# Reshaping a minibinder's interface with a DUF2884 protein

The target was a DUF2884 family protein from Dyella.

Target sequence: MNHARTITLLALCALISACNSPDTNLANGGITLKDNIVTLHADGAPDAQIDADGTLLVDGKAVSVTTPQHGLLMLYVQQVMDVHQTGLAMGKVGAGMGMKSIKDSIDGKSKAEKNKDVESGGEQLKALGKKMCQDQADIKDVQDQLATQLPAFKPYAKIVTKSRADCEKD

Starting binder: DDLKKAIAKFLKYFLKYLRKYNDDDDDDDFFFSDAANGFFDVVKKEDDDEIKDEIISAFREARQ

This is the structural model for those sequences.
Amino acid sequence: MNHARTITLLALCALISACNSPDTNLANGGITLKDNIVTLHADGAPDAQIDADGTLLVDGKAVSVTTPQHGLLMLYVQQVMDVHQTGLAMGKVGAGMGMKSIKDSIDGKSKAEKNKDVESGGEQLKALGKKMCQDQADIKDVQDQLATQLPAFKPYAKIVTKSRADCEKD
Amino acid sequence: DDLKKAIAKFLKYFLKYLRKYNDDDDDDDFFFSDAANGFFDVVKKEDDDEIKDEIISAFREARQ
């Protein structure tokens, strides 16, 4: 019985994991975004969840927060959603540029035509890359403030590592 | 042959670009799944199956 139950539970967990497809995975799987709910995954800690209203759950249990901490939690969710949208845009613009560049080469377009197409897409990607770096730095700023003020958040304070200084080097 | 070279050159540039704005550890997972989803959302709308298949194949090979 126990071996059969253990095998069944492991198989069911594997099937659930394979069928569980959140809207996005961010930060090496440290952040999952689904239905505007952020789930935080940290080694050695239970999952935490933050909704768009700024509610923090740790292991399914609500955490009491001050009004400023509530605002930081709402901002955390907003910034994760911005990263999600910016990442999608980087992929879409990149694919558009690539498809056009390949077709321009196959069609034998002039150098001037190719340069115009590349210039437009390149500026969009540059702007999106800068925005992505700033979005990561914004999450890290919020993460660090929460970790300082809210002990229940400290286990999740290593998920985002990109600082604003790192973005200025790029 | 020239098509494959053009695709390879583009993907090398694009993947290097994504790594630049990810983590300094050459960790491409911070937003890579969203970038991949956006990329394939555009590629799947391409009418030319040869171009589409070559891009998808090259992208998977280059991801390693």

None of these binders was made or tested; all structures and binding effects are computed predictions.

## Helix 2 and the hydrophobic face

When introduced into the starting binder, D27->E/V42->A was predicted to impair binding. In helix 2, V42 had rested against target K92 and A95, whereas alanine reached only K92. In the binder's loop, position 27 gave up a marginal contact with target N28, and in helix 1, Y17 lost its hydrogen bonds to the target backbone at L125 and G129. Any of these losses could have mattered. The starting design remained the baseline.

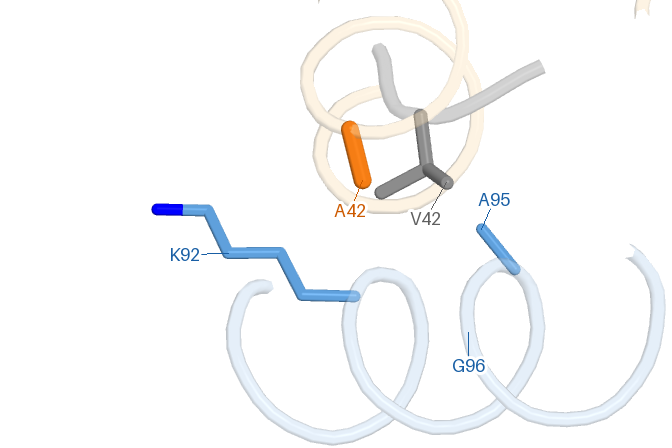
V42->A beside target K92, A95 and G96, with the old side chain gray, the new one orange and target residues blue. The close-ups each come from a single predicted structure, whose polar contacts are dashed; the text follows the consensus of the predictions, so the two can differ.

If D28->Y/D34->A were made, binding would probably be severely compromised. The variant could not be placed reliably on the target, leaving only the old contacts to reason from. Binder D28 had no steady partner, but D34 had hydrogen-bonded to target T24 and H84 while lying against G87 and L88. Alanine cannot make those side-chain bonds, so losing D34 seemed the likelier cause.

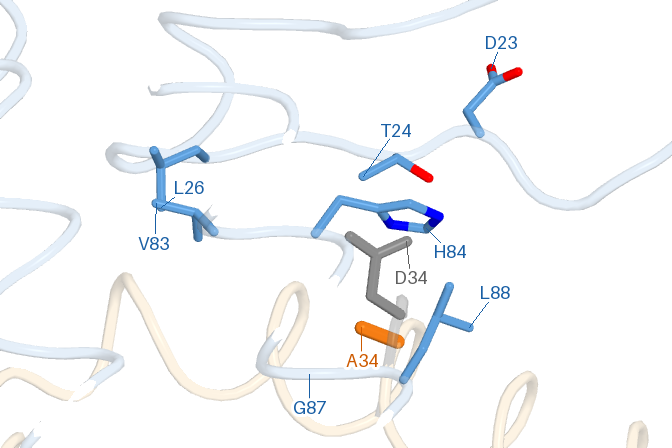
D34->A near target T24, H84, G87 and L88.

Given I7->L/F39->M/I55->Q, the variant was expected to fall far short of the baseline, and no trustworthy complex emerged. Binder F39 had covered target G91 and A95, whose small size leaves room for a flat ring. Binder I7 and I55 had both met target I102, with I55 also touching M99. A flexible chain in place of the ring, or an amide in that greasy patch, could have undone the fit.

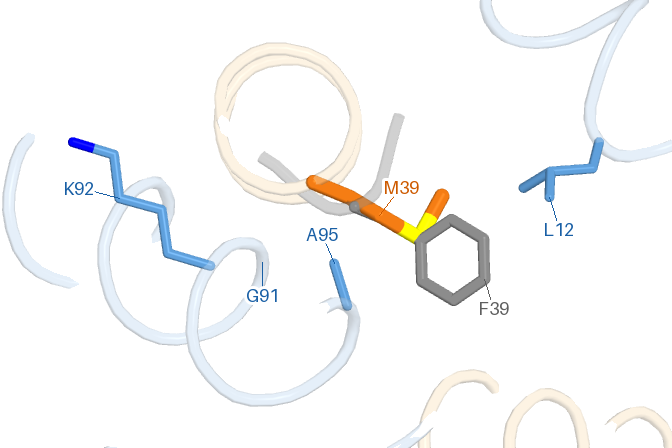
F39->M near target G91, K92 and A95.

## Helix 1 and the loop after it

When I7->A/F10->V was introduced, the modelled complex was tighter. Binder A7 still reached target I102, while V10 lay against M97 instead of the phenylalanine's partners, G94 and G98. The binder shifted, bringing its L3, L11 and F14 onto target S105, G98 and M90, respectively, although its Y17, N22 and D23 lost hydrogen bonds. Less bulk may have let helix 1 seat more snugly. Both changes entered the baseline, their individual contributions unresolved.

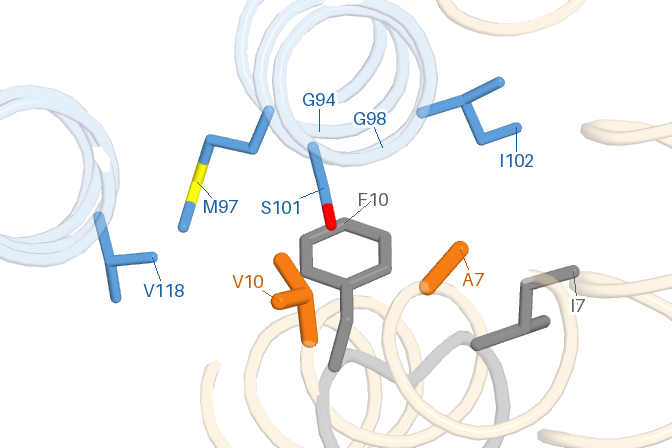
I7->A/F10->V beside target G94, M97, G98 and I102.

Added to this new baseline, D24->T/I56->T had essentially no predicted effect on binding. Neither original residue had a steady hold on the target, and of the replacements only binder T24 grazed it, at N28. Both positions appeared peripheral, and the changes were not kept.

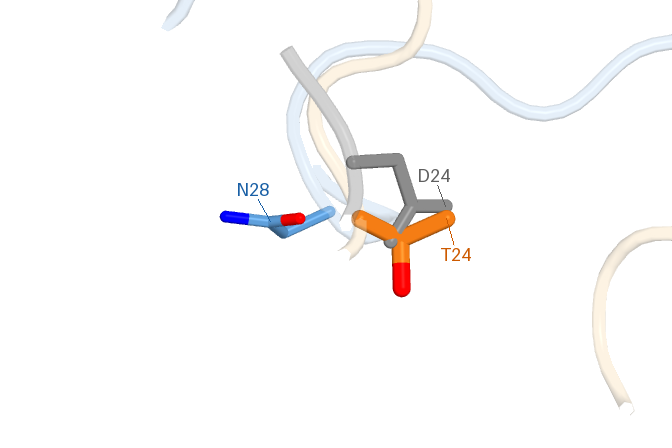
D24->T near target N28.

Were L11->H/F31->V made, binding would probably suffer greatly. Binder L11 had sat on target G98, but histidine only brushed G94. Binder V31 picked up target M132, while L3 and Y13 came away from target I106 and M97. A polar ring may have been a poor fit over the bare helix surface at glycine, unsettling its neighbours, though the loop change could also have contributed.

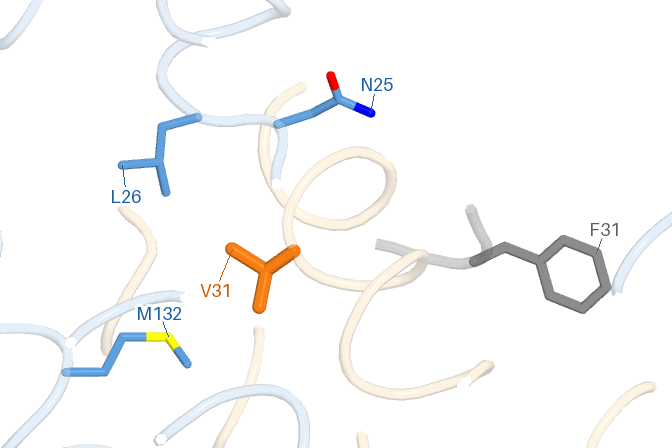
F31->V near target N25, L26 and M132, with the old binder laid onto the new pose.

With Y21->Q/G38->Q, the variant was expected to bind far less well than the baseline, and its position on the target was uncertain. Binder Y21 had lain over target G129, and G38 had just skimmed target L88, G91 and K92. Glutamine removed an aromatic surface at the first site and may have crowded the second, where glycine allowed the helices to pass closely.

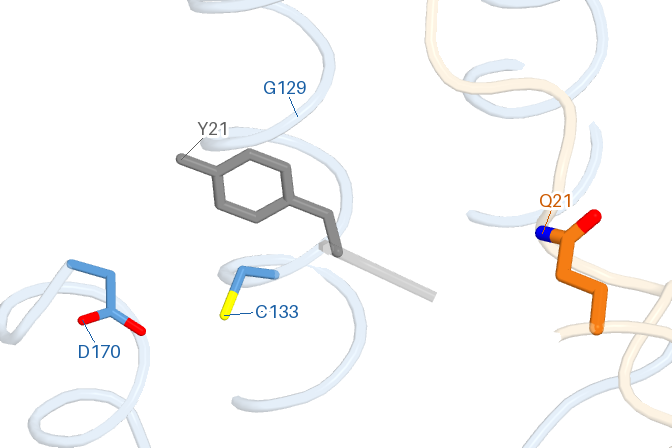
Y21->Q near target G129 and C133, with the variant laid onto the earlier pose.

## Helices 2 and 3

With F40->E/E54->Y/S57->D introduced, the computed complex was about as tight as before. Binder positions 40 and 57 had no steady target contact in either form, and Y54 met target I102 as the glutamate had. New contacts appeared elsewhere with target R5, L12 and I16, but touching this N-terminal stretch brought no evident benefit. The baseline stood.

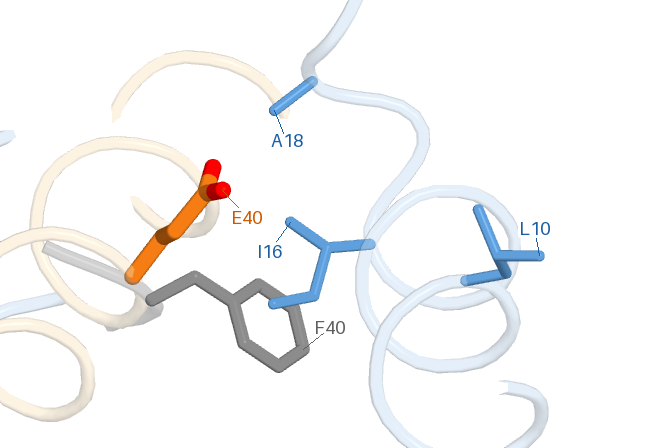
F40->E near target L10, I16 and A18.

Putting F32->S/A35->Q/I55->S into the binder was predicted to impair binding severely, leaving no reliable bound arrangement. Binder I55 had nestled against target G98, M99 and I102, a nonpolar surface that serine would cover poorly. This echoed the earlier glutamine at 55, though neither change came alone. Binder F32 had lacked a steady partner, but A35 sat near target G87 and G91, where a longer side chain might not fit.

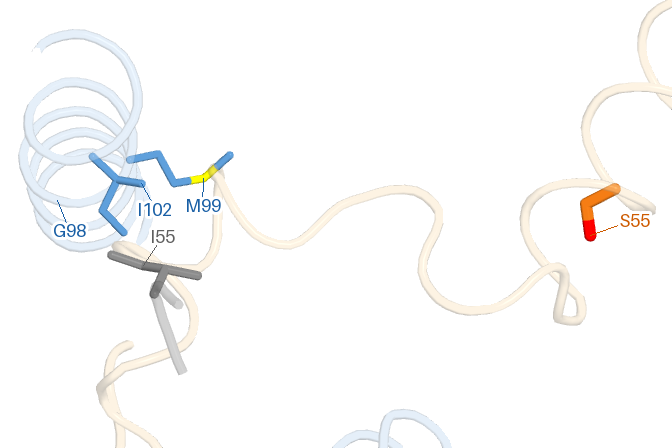
I55->S beside target G98, M99 and I102, with the variant superimposed on the earlier pose.

If F39->K/E46->D/R60->Q were made, binding would probably be much weaker. No dependable complex was obtained. Lysine put a charge where binder F39 had covered target G91, G94 and A95, none of which could compensate it. Binder E46 had leaned on target M99 and formed a salt bridge with K103; aspartate kept the charge but may have lacked the reach. Binder R60, only grazing target L9, was a less likely culprit.

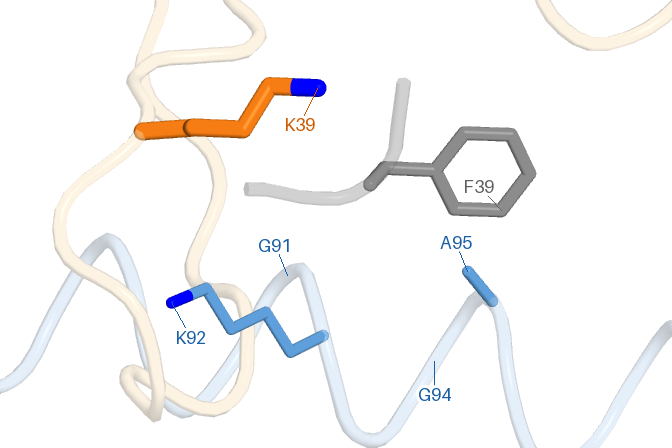
F39->K near target G91, G94 and A95, with the variant laid onto the earlier pose.

Given L11->V/F39->I, the variant was expected to trail the baseline by a wide margin. Binder V11 no longer reached target G98, and I39 kept target G91 and A95 but lost G94. Binder L3, A7 and Y13 also shed contacts, though others formed along helix 1. Both replacements were hydrophobic, suggesting that reach and shape mattered too: against glycine, the binder has to supply all the side-chain volume.

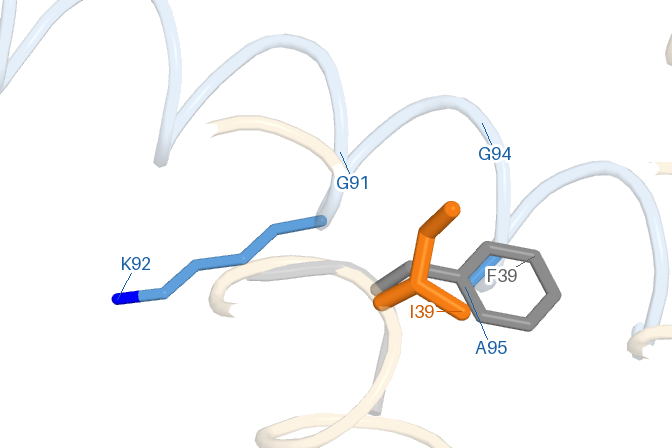
F39->I beside target G91, G94 and A95.

## Along the face of helix 1

When F14->Y/L18->M/Y21->F was introduced, predicted binding was little different. Binder Y14 retained target M90, G94 and L125, losing G91 but adding a hydrogen bond to the M90 backbone. Binder M18 stayed on target M90, and F21 extended from target G129 to M90 and C133. These conservative changes seemed to preserve the packing without improving on it, and were not carried forward.

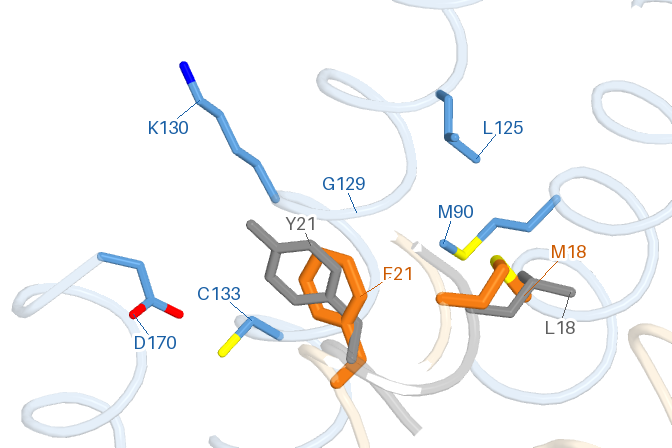
L18->M/Y21->F near target M90, G129 and C133.

Introduced into the baseline, A7->N/L11->F sharply reduced predicted binding. Binder N7 still touched target I102, but now offered an amide to a hydrocarbon side chain. Despite its size, binder F11 merely skimmed target G94 and G98. As in the H11 variant, binder L3 and Y13 lost target I106 and M97. Leucine's particular shape may have suited position 11, although every replacement there had come with another change.

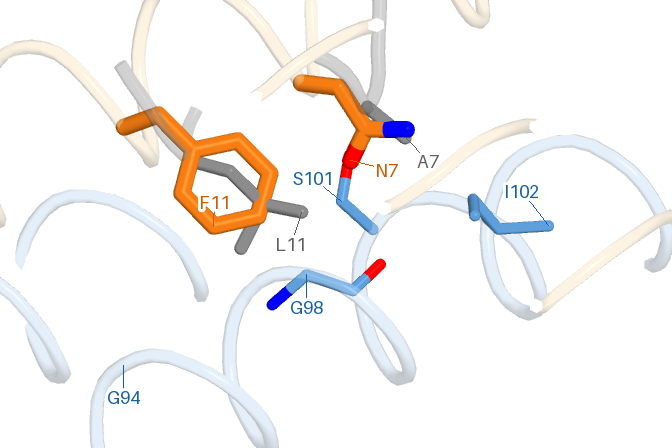
A7->N/L11->F beside target G94, G98, S101 and I102.

If Y21->M/D28->Y/V42->S were made, binding would probably improve. Binder M21 kept target G129 and added M90 and M132, plausibly because a flexible, nonpolar chain could settle between those methionines. Binder Y28 had no steady contact and S42 only faint ones, so neither the old aspartate nor the valine was indispensable. Elsewhere, binder Y13, Y17 and D34 gained target L125, G129 and L88, respectively. No single change could be credited, and all three joined the baseline.

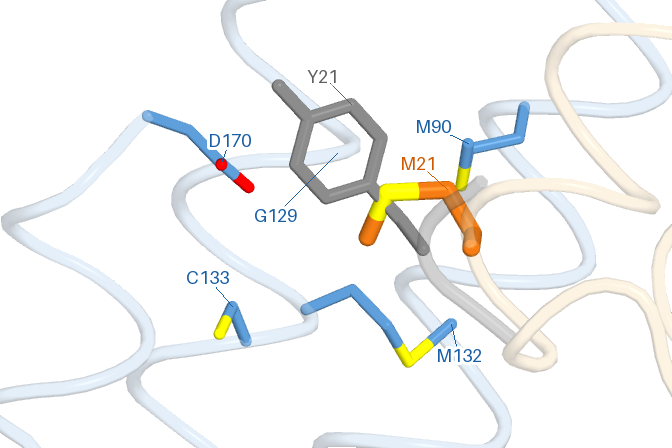
Y21->M among target M90, G129, M132 and C133.

## The start of helix 2 and the aromatics of helix 1

Carrying S33->N/D34->A, the variant was expected to fall far below this baseline. Binder A34 retained only target G87, giving up the hydrogen bonds to T24 and H84 and the packing against L88. Binder N33 offered just glancing contacts around target P22. Since D28->Y had now been tolerated, the two poor results sharing D34->A pointed to this aspartate as a polar anchor.

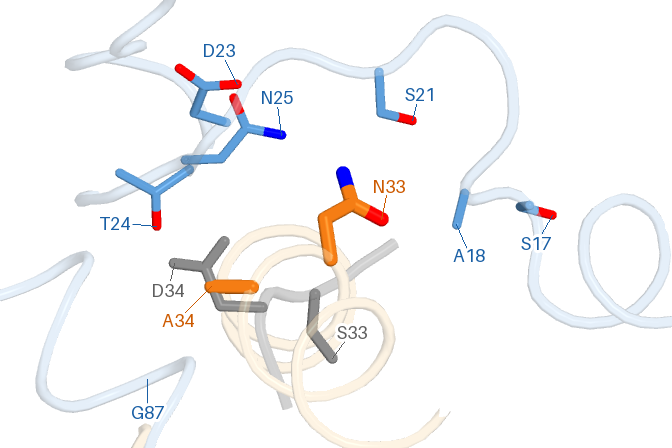
S33->N/D34->A near target S21, T24, N25 and G87.

When Y17->M/L18->V/D29->S was introduced, the modelled complex was weaker. Binder Y17 had spanned target M90, L125, K126 and G129, whereas methionine held only L125 and K126. The binder shifted, and its M21 left target M132. Positions 18 and 29 had little or no target contact before or after, so the likeliest loss was the broad ring bridging these target surfaces.

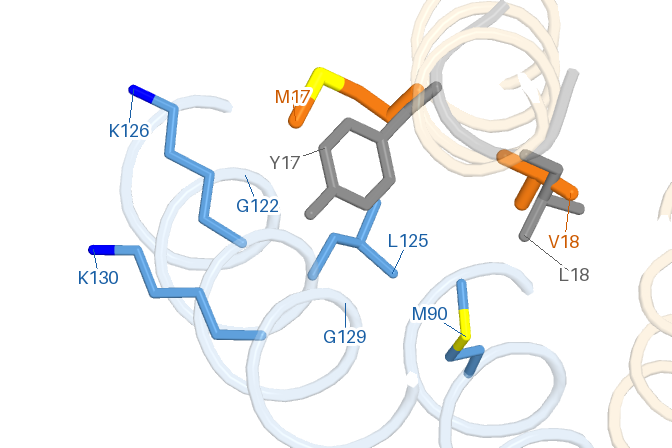
Y17->M/L18->V near target M90, L125, K126 and G129.

Placed in the binder, L3->F/Y13->E/N37->F was predicted to weaken binding greatly. Binder F3 kept target S105 and I106, and F37 settled against target P22 and L88. Binder E13, however, abandoned the tyrosine's nonpolar partners, target M97 and L125. The pose moved, and binder F14 and Y17 lost contacts too. A carboxylate probably suited that patch poorly, though either new ring could have helped displace the binder.

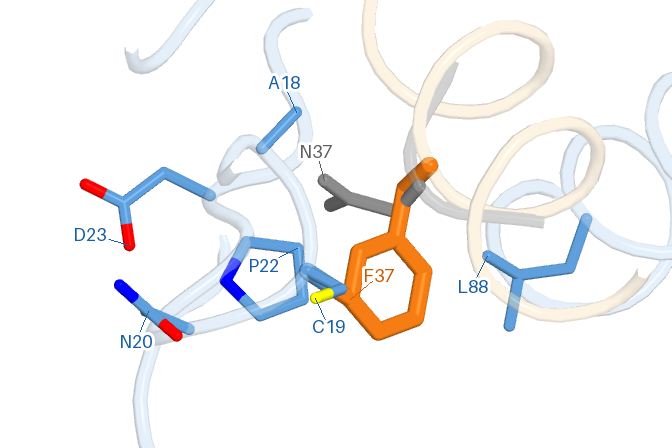
N37->F near target P22, D23 and L88.

Were F14->A/D25->E/E46->A made, binding would probably be badly compromised. The variant had no convincing placement. Alanine could hardly replace binder F14 across target M90, G91, G94 and L125, nor sustain the salt bridge from binder E46 to target K103. Lengthening binder D25 might also have disturbed its hydrogen bond to target N28. These effects could not be separated, and the baseline was retained.

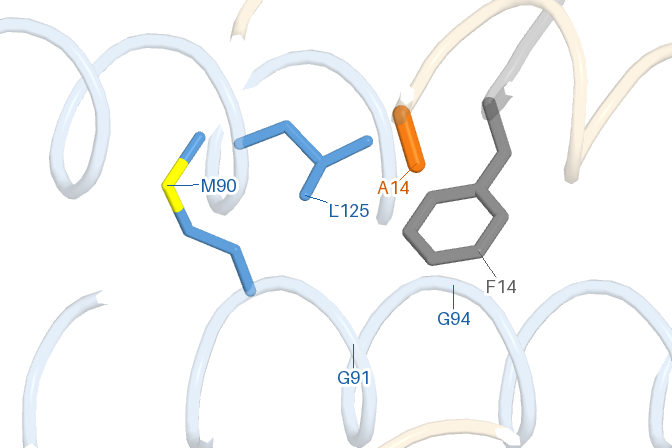
F14->A among target M90, G91, G94 and L125.

## The interface as a whole

The best design carried I7->A/F10->V/Y21->M/D28->Y/V42->S. It was predicted to bind far better than the start, with a confidently modelled interface.

Final binder: DDLKKAAAKVLKYFLKYLRKMNDDDDDYDFFFSDAANGFFDSVKKEDDDEIKDEIISAFREARQ

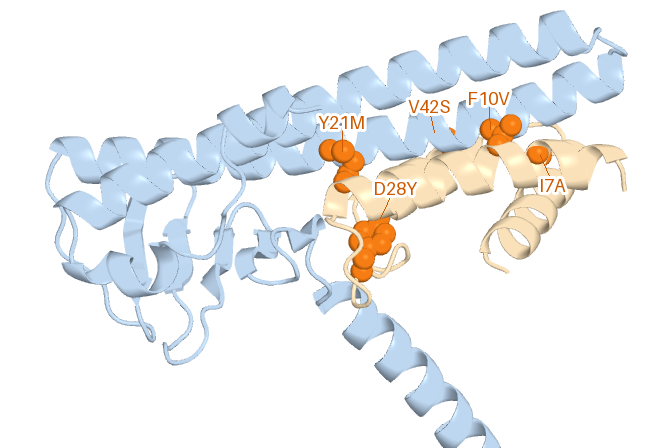
The final complex, with the target pale blue, the binder pale orange and side chains that differ from the start as orange spheres.

The predictions favor a hydrophobic face fitted to the target's glycine-rich helix, where G91, G94 and G98 leave the backbone exposed. On the binder, that means leucine at 11, an aromatic at 14 and phenylalanine at 39, with the smaller A7 and V10 alongside. Tyrosines at 13 and 17 link target M97 and M90, respectively, to L125, while a nonpolar residue at 21, methionine in the best design, covers target G129. Binder L3, I51 and I55 extend the packing along target M99 to I106.

Polar contacts flank this face. The predictions favor keeping binder D34 for its hydrogen bonds to target T24 and H84 and, less certainly, E46 for its salt bridge to target K103. Binder positions 24, 28, 40, 56 and 57 appear tolerant. Although the changes came in groups, the results argue against charged or small polar side chains at 13, 39 and 55, against stripping the rings at 14 and 17, and tentatively against bulk at 35 and 38. At 11 and 39, even hydrophobic replacements look best avoided.